# Changing a nanobody's interface with a DinB family protein

The target is a DinB family protein from Lysobacter, or possibly one domain of it: MQQSIAALIAALAQFPQHLRTHYATIPPARARFRPATWDGCPSEHFDPLEQLWHVRDIERDGYHVRFRRTLEEDAPVLADIDSYALAASKGERGTAEQALDEFADARAHTVGMLSALTAEQLDRPAQFEGYGPITVRGLMHLLCSHDHQHLSGLQWLAAKGQE

The site combines helices, acidic loops and a stretch of aromatic residues and glycines. The starting binder is a nanobody: EVQLVESGGGLVQPGGSLRLSCVGSGRSISLYTVGWYRQAPGQEPEFLARIFRDGSLNYADSVKGRFTISRDLAKSTVYLQMDYLKPEDTAVYYCNATPGPDAPKAWGQGTQVTVSS

Here is the predicted structure of the unmutated complex.
Amino acid sequence: MQQSIAALIAALAQFPQHLRTHYATIPPARARFRPATWDGCPSEHFDPLEQLWHVRDIERDGYHVRFRRTLEEDAPVLADIDSYALAASKGERGTAEQALDEFADARAHTVGMLSALTAEQLDRPAQFEGYGPITVRGLMHLLCSHDHQHLSGLQWLAAKGQE
Amino acid sequence: EVQLVESGGGLVQPGGSLRLSCVGSGRSISLYTVGWYRQAPGQEPEFLARIFRDGSLNYADSVKGRFTISRDLAKSTVYLQMDYLKPEDTAVYYCNATPGPDAPKAWGQGTQVTVSS
Repeated sequence: MQQSIAALIAALAQFPQHLRTHYATIPPARARFRPATWDGCPSEHFDPLEQLWHVRDIERDGYHVRFRRTLEEDAPVLADIDSYALAASKGERGTAEQALDEFADARAHTVGMLSALTAEQLDRPAQFEGYGPITVRGLMHLLCSHDHQHLSGLQWLAAKGQE
Repeated sequence: EVQLVESGGGLVQPGGSLRLSCVGSGRSISLYTVGWYRQAPGQEPEFLARIFRDGSLNYADSVKGRFTISRDLAKSTVYLQMDYLKPEDTAVYYCNATPGPDAPKAWGQGTQVTVSS
């Protein structure tokens, strides 16, 4: 593993447990809680269950594809994803436990792949529609940022549901 | 959330020029990456040009050299200058805005461009 990204990989590897721990603070009866207003929400207007499935979907449909293409192709143009359109395209979803398990499995694949990368591979470039010019290393930072955006959304929902 | 309105479309002869405007309201356009797209009847939407929050630009290969994206933050407006227009450029032109990757996109209603002799 490249020493320059070791802390970032550790954060990515720990995130499934952080997500699970914070989701567990929400009573099951509030899994589909939607507040009357969304002012101050740090993420999309997703209920707690939708937050979990979204993070899993972006991992598999977004970042697995983005990492693979950037590593295998020469400076690819990576598609952005409209989060509400992605969620709508999935139809009925399973349980929170299923979402958490699928996300943990998808993230383990990501961490395993990233841990094997060389310095040269980390600097491979792409053009990311929703962001601009980026490298594999840059995609890792964006993924970490996306993780914490949705964790914050989940925490916001937990607090809002107690009001 | 930002609301977008396109304008500047119309009928133009081949070889002519048009400038499209995408006016944002509700929030500063500077907070968003703004893109131009077009869609002809029965076809998939096509990306044309994009201006990122930091002002950097990105163009589709199909329009490089003919189309120019720019913005005026004081007017909360993003422009698409279209030169050397061809009948194949006939479509409804849309702008969108997004605060970042994997986020929802705000879309305008579209403006018709028709290139015909």

Residues are numbered sequentially along each chain, not by an antibody scheme. All structures and outcomes here are model predictions, not experimental results.

In the binder's CDR2 loop, Arg50 forms a salt bridge with target Glu129, and Phe52 rests on target Tyr131 and Gly132. In CDR3, Pro101 lies against target Phe128, and Pro104 against target Glu44 and Tyr84. Binder Asp102 and Lys105 pair with the target's Arg66 and Asp80, respectively. Each design is made from, and compared with, the best so far, called the parent.

1. When threonine 98 is changed to serine in CDR3, predicted affinity rises. Either residue only grazes target Asp80, but binder Phe52 gains contact with target Glu129, and the Asp102 backbone gains a hydrogen bond to target Ser83. Removing a methyl group may let the loop settle differently. This design becomes the parent.

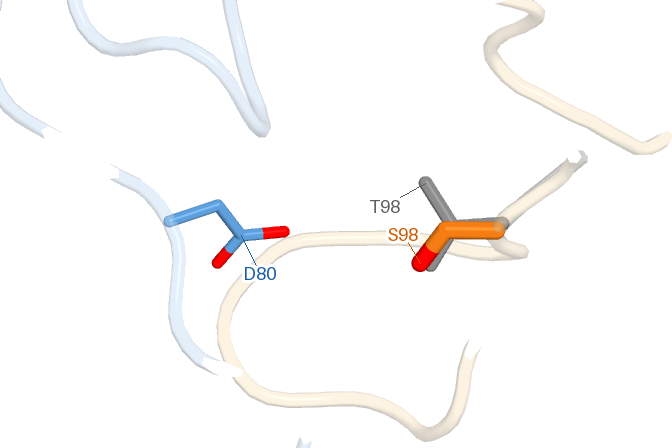
Threonine 98 to serine beside target Asp80, with the old side chain gray, the new one orange and the target blue. Throughout, dashed lines are the polar contacts of just the one model drawn; the description keeps to bonds found in a majority of the models.

2. The complex bearing serine 98 to threonine, alanine 103 to serine and lysine 105 to arginine is predicted to be about as tight as the parent's. Arg105 makes a salt bridge with target Asp80, while the bond from binder Asp102 to target Ser83 disappears. These effects may cancel, and the parent stays.

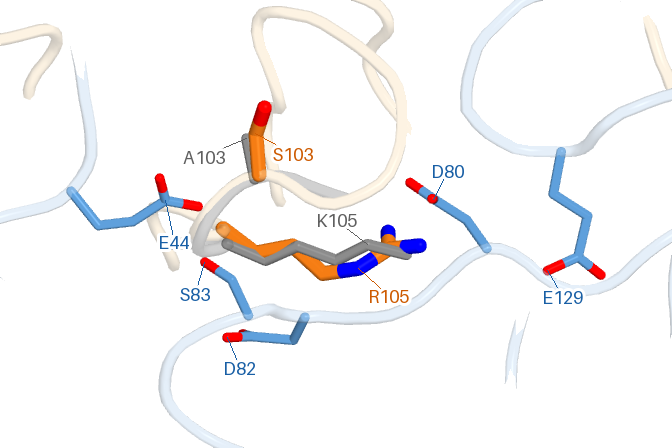
Lysine 105 to arginine and alanine 103 to serine, near target Asp80, Asp82 and Ser83.

3. Per the model, changing glycine 100 to serine, proline 101 to glycine and proline 104 to arginine probably lowers affinity greatly. No reliable pose emerges. Losing both prolines plausibly loosens CDR3 and its packing against target Phe128 and Tyr84, though no single change can be blamed.

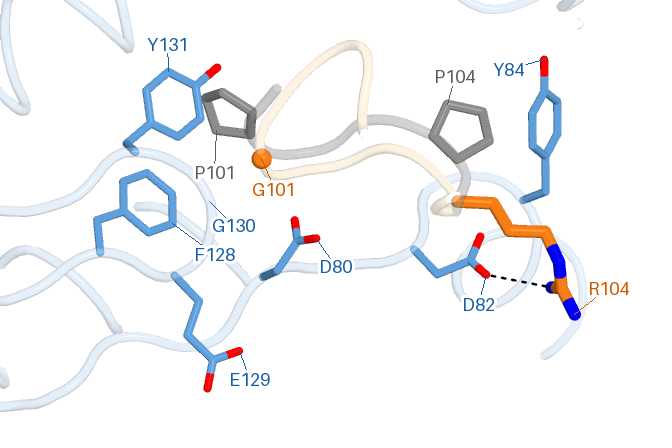
Proline 104 to arginine and proline 101 to glycine, with target Tyr84 and Phe128.

4. Predicted binding after changing aspartate 102 to glutamate is sharply reduced. In the parent, Asp102 touches target Ile58, pairs with Arg66 and bonds through its backbone to Asp80 and Ser83. The variant cannot be placed with confidence. Since glutamate keeps the charge but adds a methylene, length seems to matter.

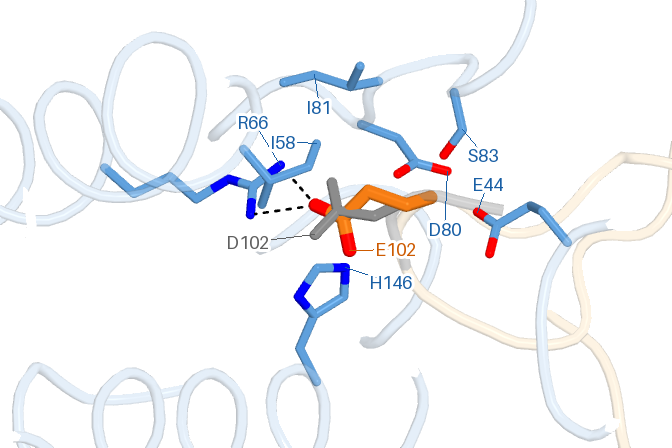
Aspartate 102 to glutamate among target Ile58, Arg66, Asp80 and Ser83.

5. When phenylalanine 52 is changed to leucine, predicted affinity falls. The ring spans target Glu129 through Gly132, whereas leucine reaches only Tyr131. A new hydrogen bond from binder Thr33 to the target's Gly130 backbone apparently does not make up for the lost surface.

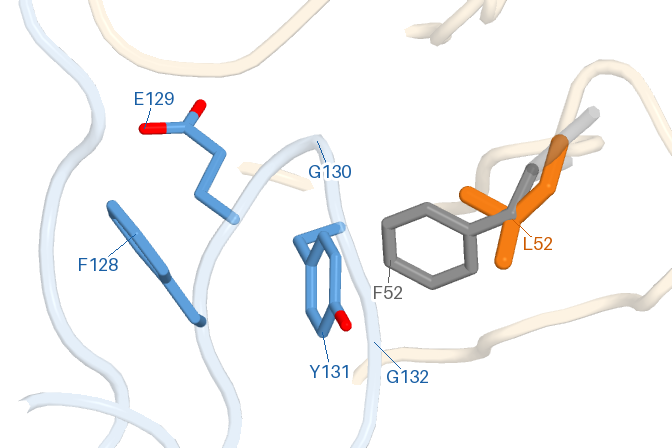
Phenylalanine 52 to leucine beside target Phe128 through Gly132.

6. The complex bearing proline 101 to aspartate is predicted to be far looser. Packing against target Phe128 gives way to a hydrogen bond with Tyr63, and the binder shifts. Its Arg53 now meets target Tyr131, but Phe52 loses that residue and Pro104 leaves target Tyr84. A charge seems a poor substitute for a nonpolar ring here.

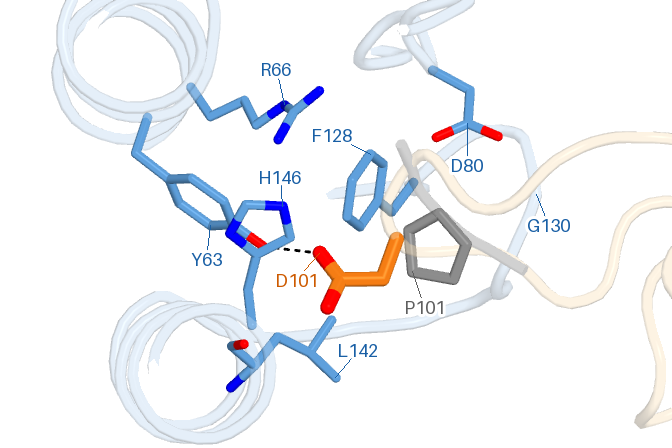
Proline 101 to aspartate, with target Tyr63 and Phe128.

7. Per the model, changing proline 101 to arginine, alanine 103 to serine and lysine 105 to serine probably cuts affinity severely. The design has no dependable pose. It removes side chains that lay against target Phe128, Asp80 and Asp82, but their separate contributions cannot be resolved.

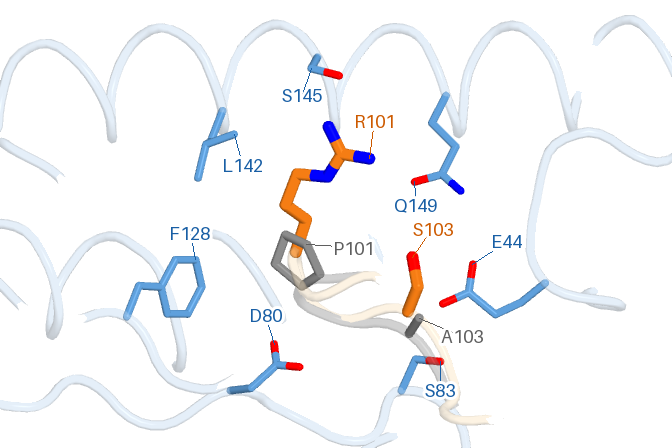
Proline 101 to arginine and alanine 103 to serine, near target Ser83 and Phe128.

8. Modelled binding after changing phenylalanine 52 to leucine, glycine 100 to alanine and aspartate 102 to glutamate is greatly reduced, and the pose is uncertain. The changes at 52 and 102 are each unfavorable alone in this parent, so the result says little about Ala100.

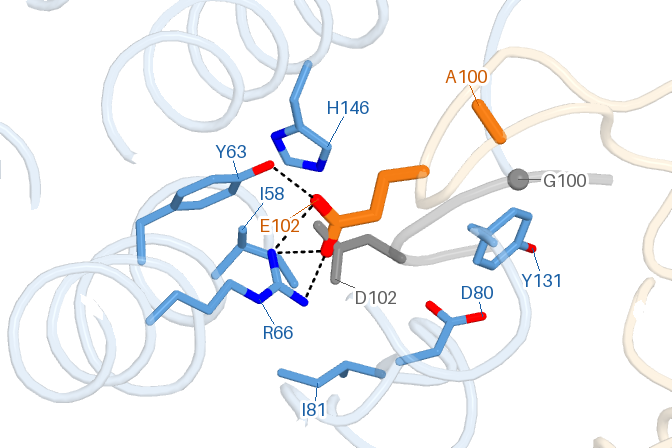
Aspartate 102 to glutamate and glycine 100 to alanine, with target Arg66, Asp80 and Tyr131.

9. When phenylalanine 52 is changed to methionine, computed affinity drops. Methionine merely brushes target Tyr131. A flexible chain probably covers this glycine-rich stretch less well than a flat ring does.

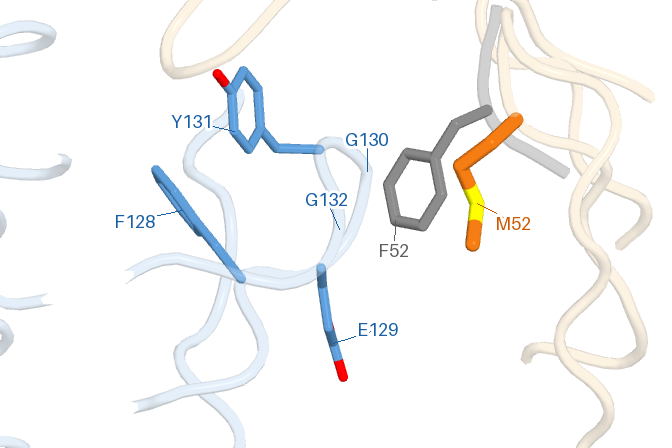
Phenylalanine 52 to methionine beside target Gly130, Tyr131 and Gly132.

10. The complex bearing phenylalanine 52 to isoleucine is expected to be much looser. Isoleucine keeps only the contact with target Gly132, and binder Asp102 loses its bond to target Ser83. Branching close to the backbone may explain why it fares worse than leucine or methionine.

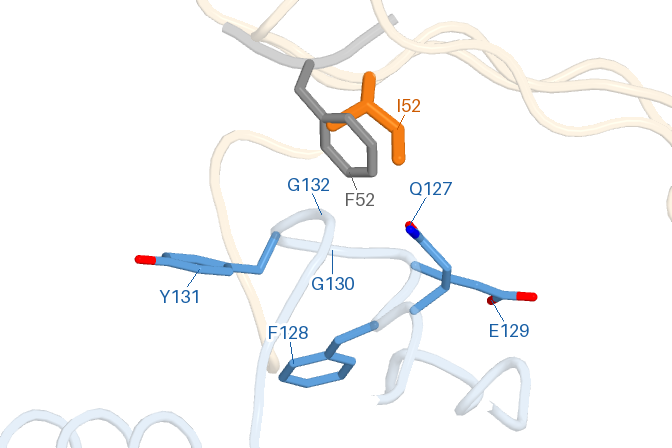
Phenylalanine 52 to isoleucine beside target Gln127 through Gly132.

11. Per the model, changing serine 98 to tyrosine, proline 101 to serine and proline 104 to lysine probably lowers affinity steeply. No trustworthy pose is found. As in design 3, both prolines that meet the target's aromatic rings are gone, although the bulk of Tyr98 could also contribute.

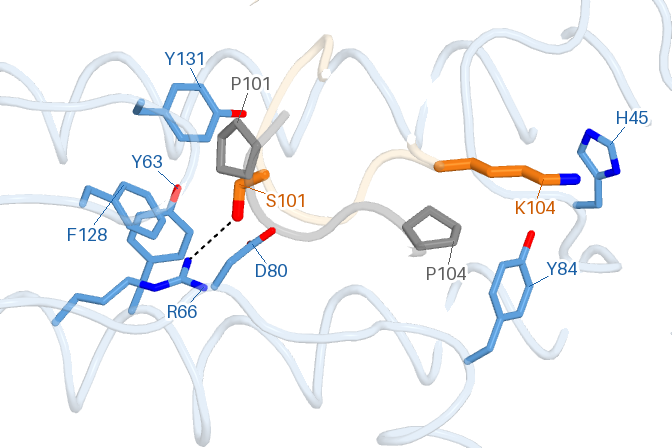
Proline 101 to serine and proline 104 to lysine, with target Tyr84 and Phe128.

12. Predicted binding after changing threonine 33 to asparagine, arginine 50 to lysine and alanine 103 to serine is improved. Ser103 forms backbone-to-backbone hydrogen bonds with target Ile81 and Ser83. Position 50 gives up its salt bridge with target Glu129 to lie against Gly130 and bond to Tyr131, which the binder's Asn33, in CDR1, scarcely reaches. Binder Phe47 and Asn58 also engage target Gly130, and Gly100 bonds to target Tyr131. Meanwhile Phe52 loses target Glu129 and Gly132, and Asp102 loses target Ser83. The credit belongs to the changes jointly, and all three enter the new parent.

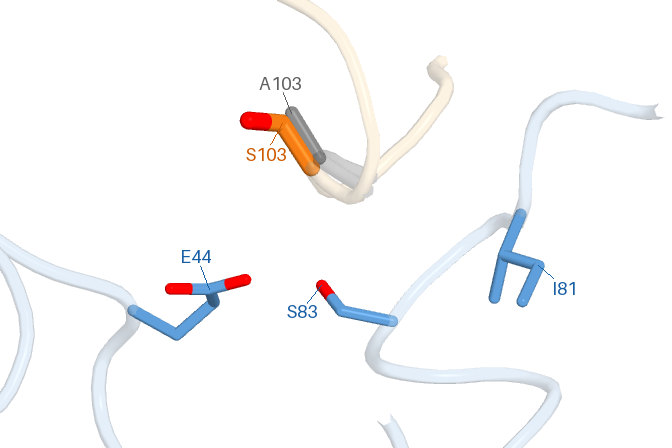
Alanine 103 to serine, with target Glu44, Ile81 and Ser83.

13. When asparagine 33 is changed to tryptophan, phenylalanine 52 to asparagine and aspartate 102 to glutamate, predicted affinity falls sharply. In a shifted pose, Trp33 covers target Asp80, Gly130 and Tyr131, and Asn52 meets target Gly130. Glu102 still pairs with target Arg66 but lies against Tyr63, Leu142 and His146. Binder Phe47 and Lys50 lose target Gly130, and Lys50 its bond to Tyr131, losses the new contacts apparently cannot repay.

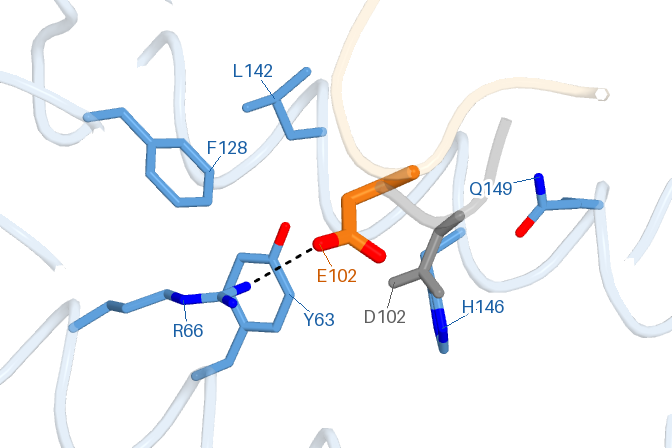
Aspartate 102 to glutamate near target Tyr63, Arg66 and His146, with the old binder laid onto the new pose.

14. The complex bearing phenylalanine 52 to leucine is predicted to be tighter than the parent's. Leucine keeps the contact with target Tyr131, while binder Lys50 and Asn58 now also pack against that ring. Unlike in design 5, phenylalanine here has no broad contact to lose, so a smaller residue may simply make room for its neighbors. This design becomes the parent.

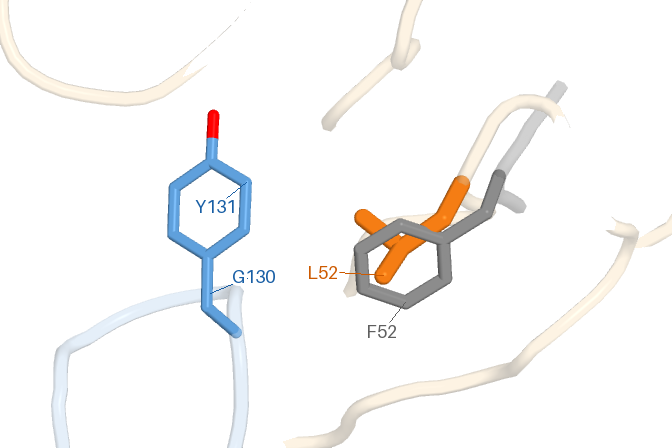
Phenylalanine 52 to leucine beside target Gly130 and Tyr131.

15. Per the model, changing lysine 50 to arginine probably lowers affinity. Lysine forms a salt bridge with target Asp80 and a hydrogen bond with Tyr131; arginine bonds instead to the target backbone at Glu129 and Gly130. The compact amino group seems better placed in this arrangement.

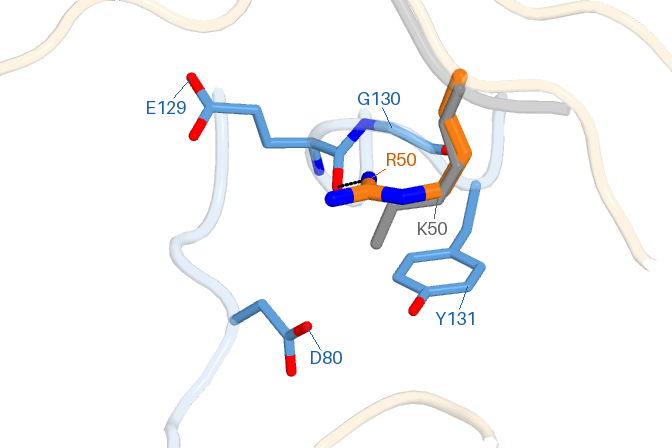
Lysine 50 to arginine among target Asp80, Glu129, Gly130 and Tyr131.

16. Computed binding after changing leucine 52 to phenylalanine, asparagine 58 to isoleucine and aspartate 102 to phenylalanine is greatly reduced, with no convincing pose. Besides undoing design 14, the changes remove polar side chains that engage the target's backbone and its Arg66, a job nonpolar groups cannot do.

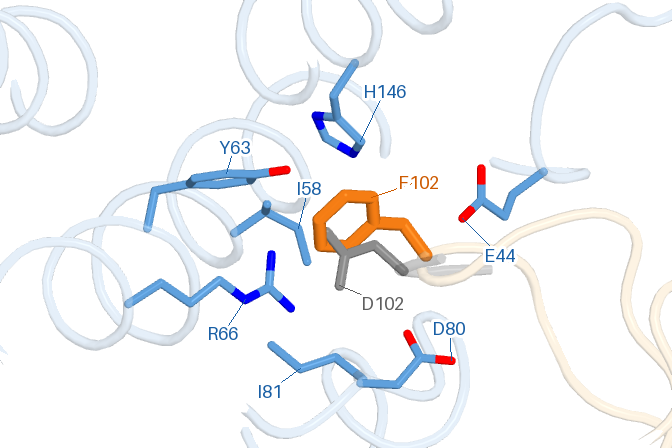
Aspartate 102 to phenylalanine near target Ile58 and Arg66, with the variant laid onto the parent's pose.

17. When binder asparagine 58 is changed to arginine, predicted affinity declines. Asparagine bonds to the target backbone at Gly130 and Gly132. Arginine keeps the packing but bonds to the backbone of target Tyr131 instead, suggesting that the short amide better matches the spacing of the glycines.

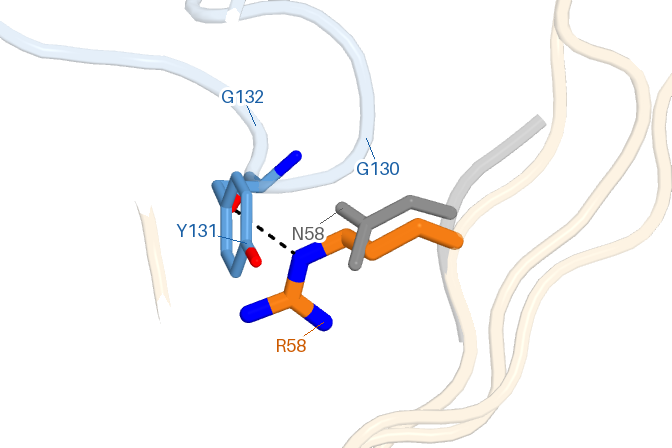
Asparagine 58 to arginine beside target Gly130, Tyr131 and Gly132.

18. The complex bearing proline 101 to phenylalanine is expected to be far looser. Proline sits against target Phe128 and Tyr131; phenylalanine meets Phe128 and Leu142 in a different pose. Together with design 6, this suggests that proline's size and rigidity matter, and that nonpolar character alone is insufficient.

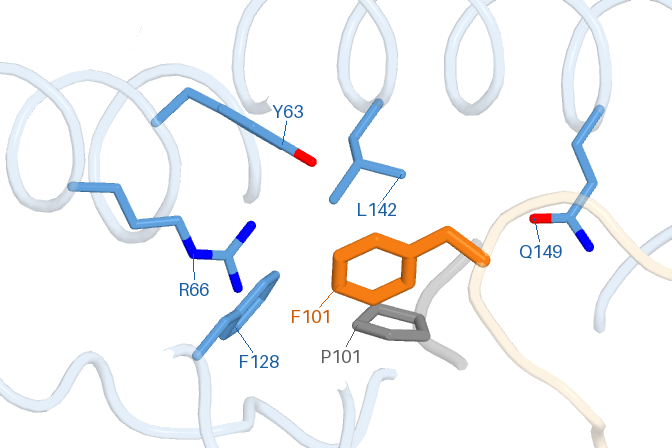
Proline 101 to phenylalanine near target Phe128 and Leu142, with the old binder laid onto the new pose.

The best overall is design 14, which has a confidently modelled interface and is predicted to bind far better than the start. It carries threonine 33 to asparagine, arginine 50 to lysine, phenylalanine 52 to leucine, threonine 98 to serine and alanine 103 to serine: EVQLVESGGGLVQPGGSLRLSCVGSGRSISLYNVGWYRQAPGQEPEFLAKILRDGSLNYADSVKGRFTISRDLAKSTVYLQMDYLKPEDTAVYYCNASPGPDSPKAWGQGTQVTVSS

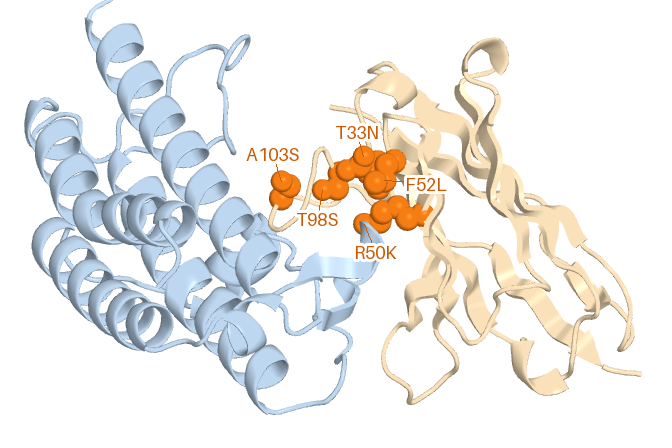
The whole final complex, with the target pale blue, the binder pale orange and side chains that differ from the start as orange spheres.

The predictions favor a CDR3 with Pro101 against target Phe128 and Tyr131, the short acidic Asp102 paired with target Arg66, and Pro104 against target Tyr84. Serine is preferred to threonine at binder position 98. Ser103 and Lys105 engage the target from Asp80 to Ser83, although neither they nor Pro104 are tested alone.

In CDR2, the predictions favor Lys50 reaching target Asp80 and Tyr131, and the Asn58 amide bonding to the target's glycines. Position 52 depends on its neighbors: phenylalanine is preferred where it spans target Glu129 through Gly132, and leucine once Asn33, Lys50 and Ser103 are present. The changes to avoid are replacing Pro101, lengthening Asp102 and, in this final arrangement, placing arginine at binder position 50 or 58.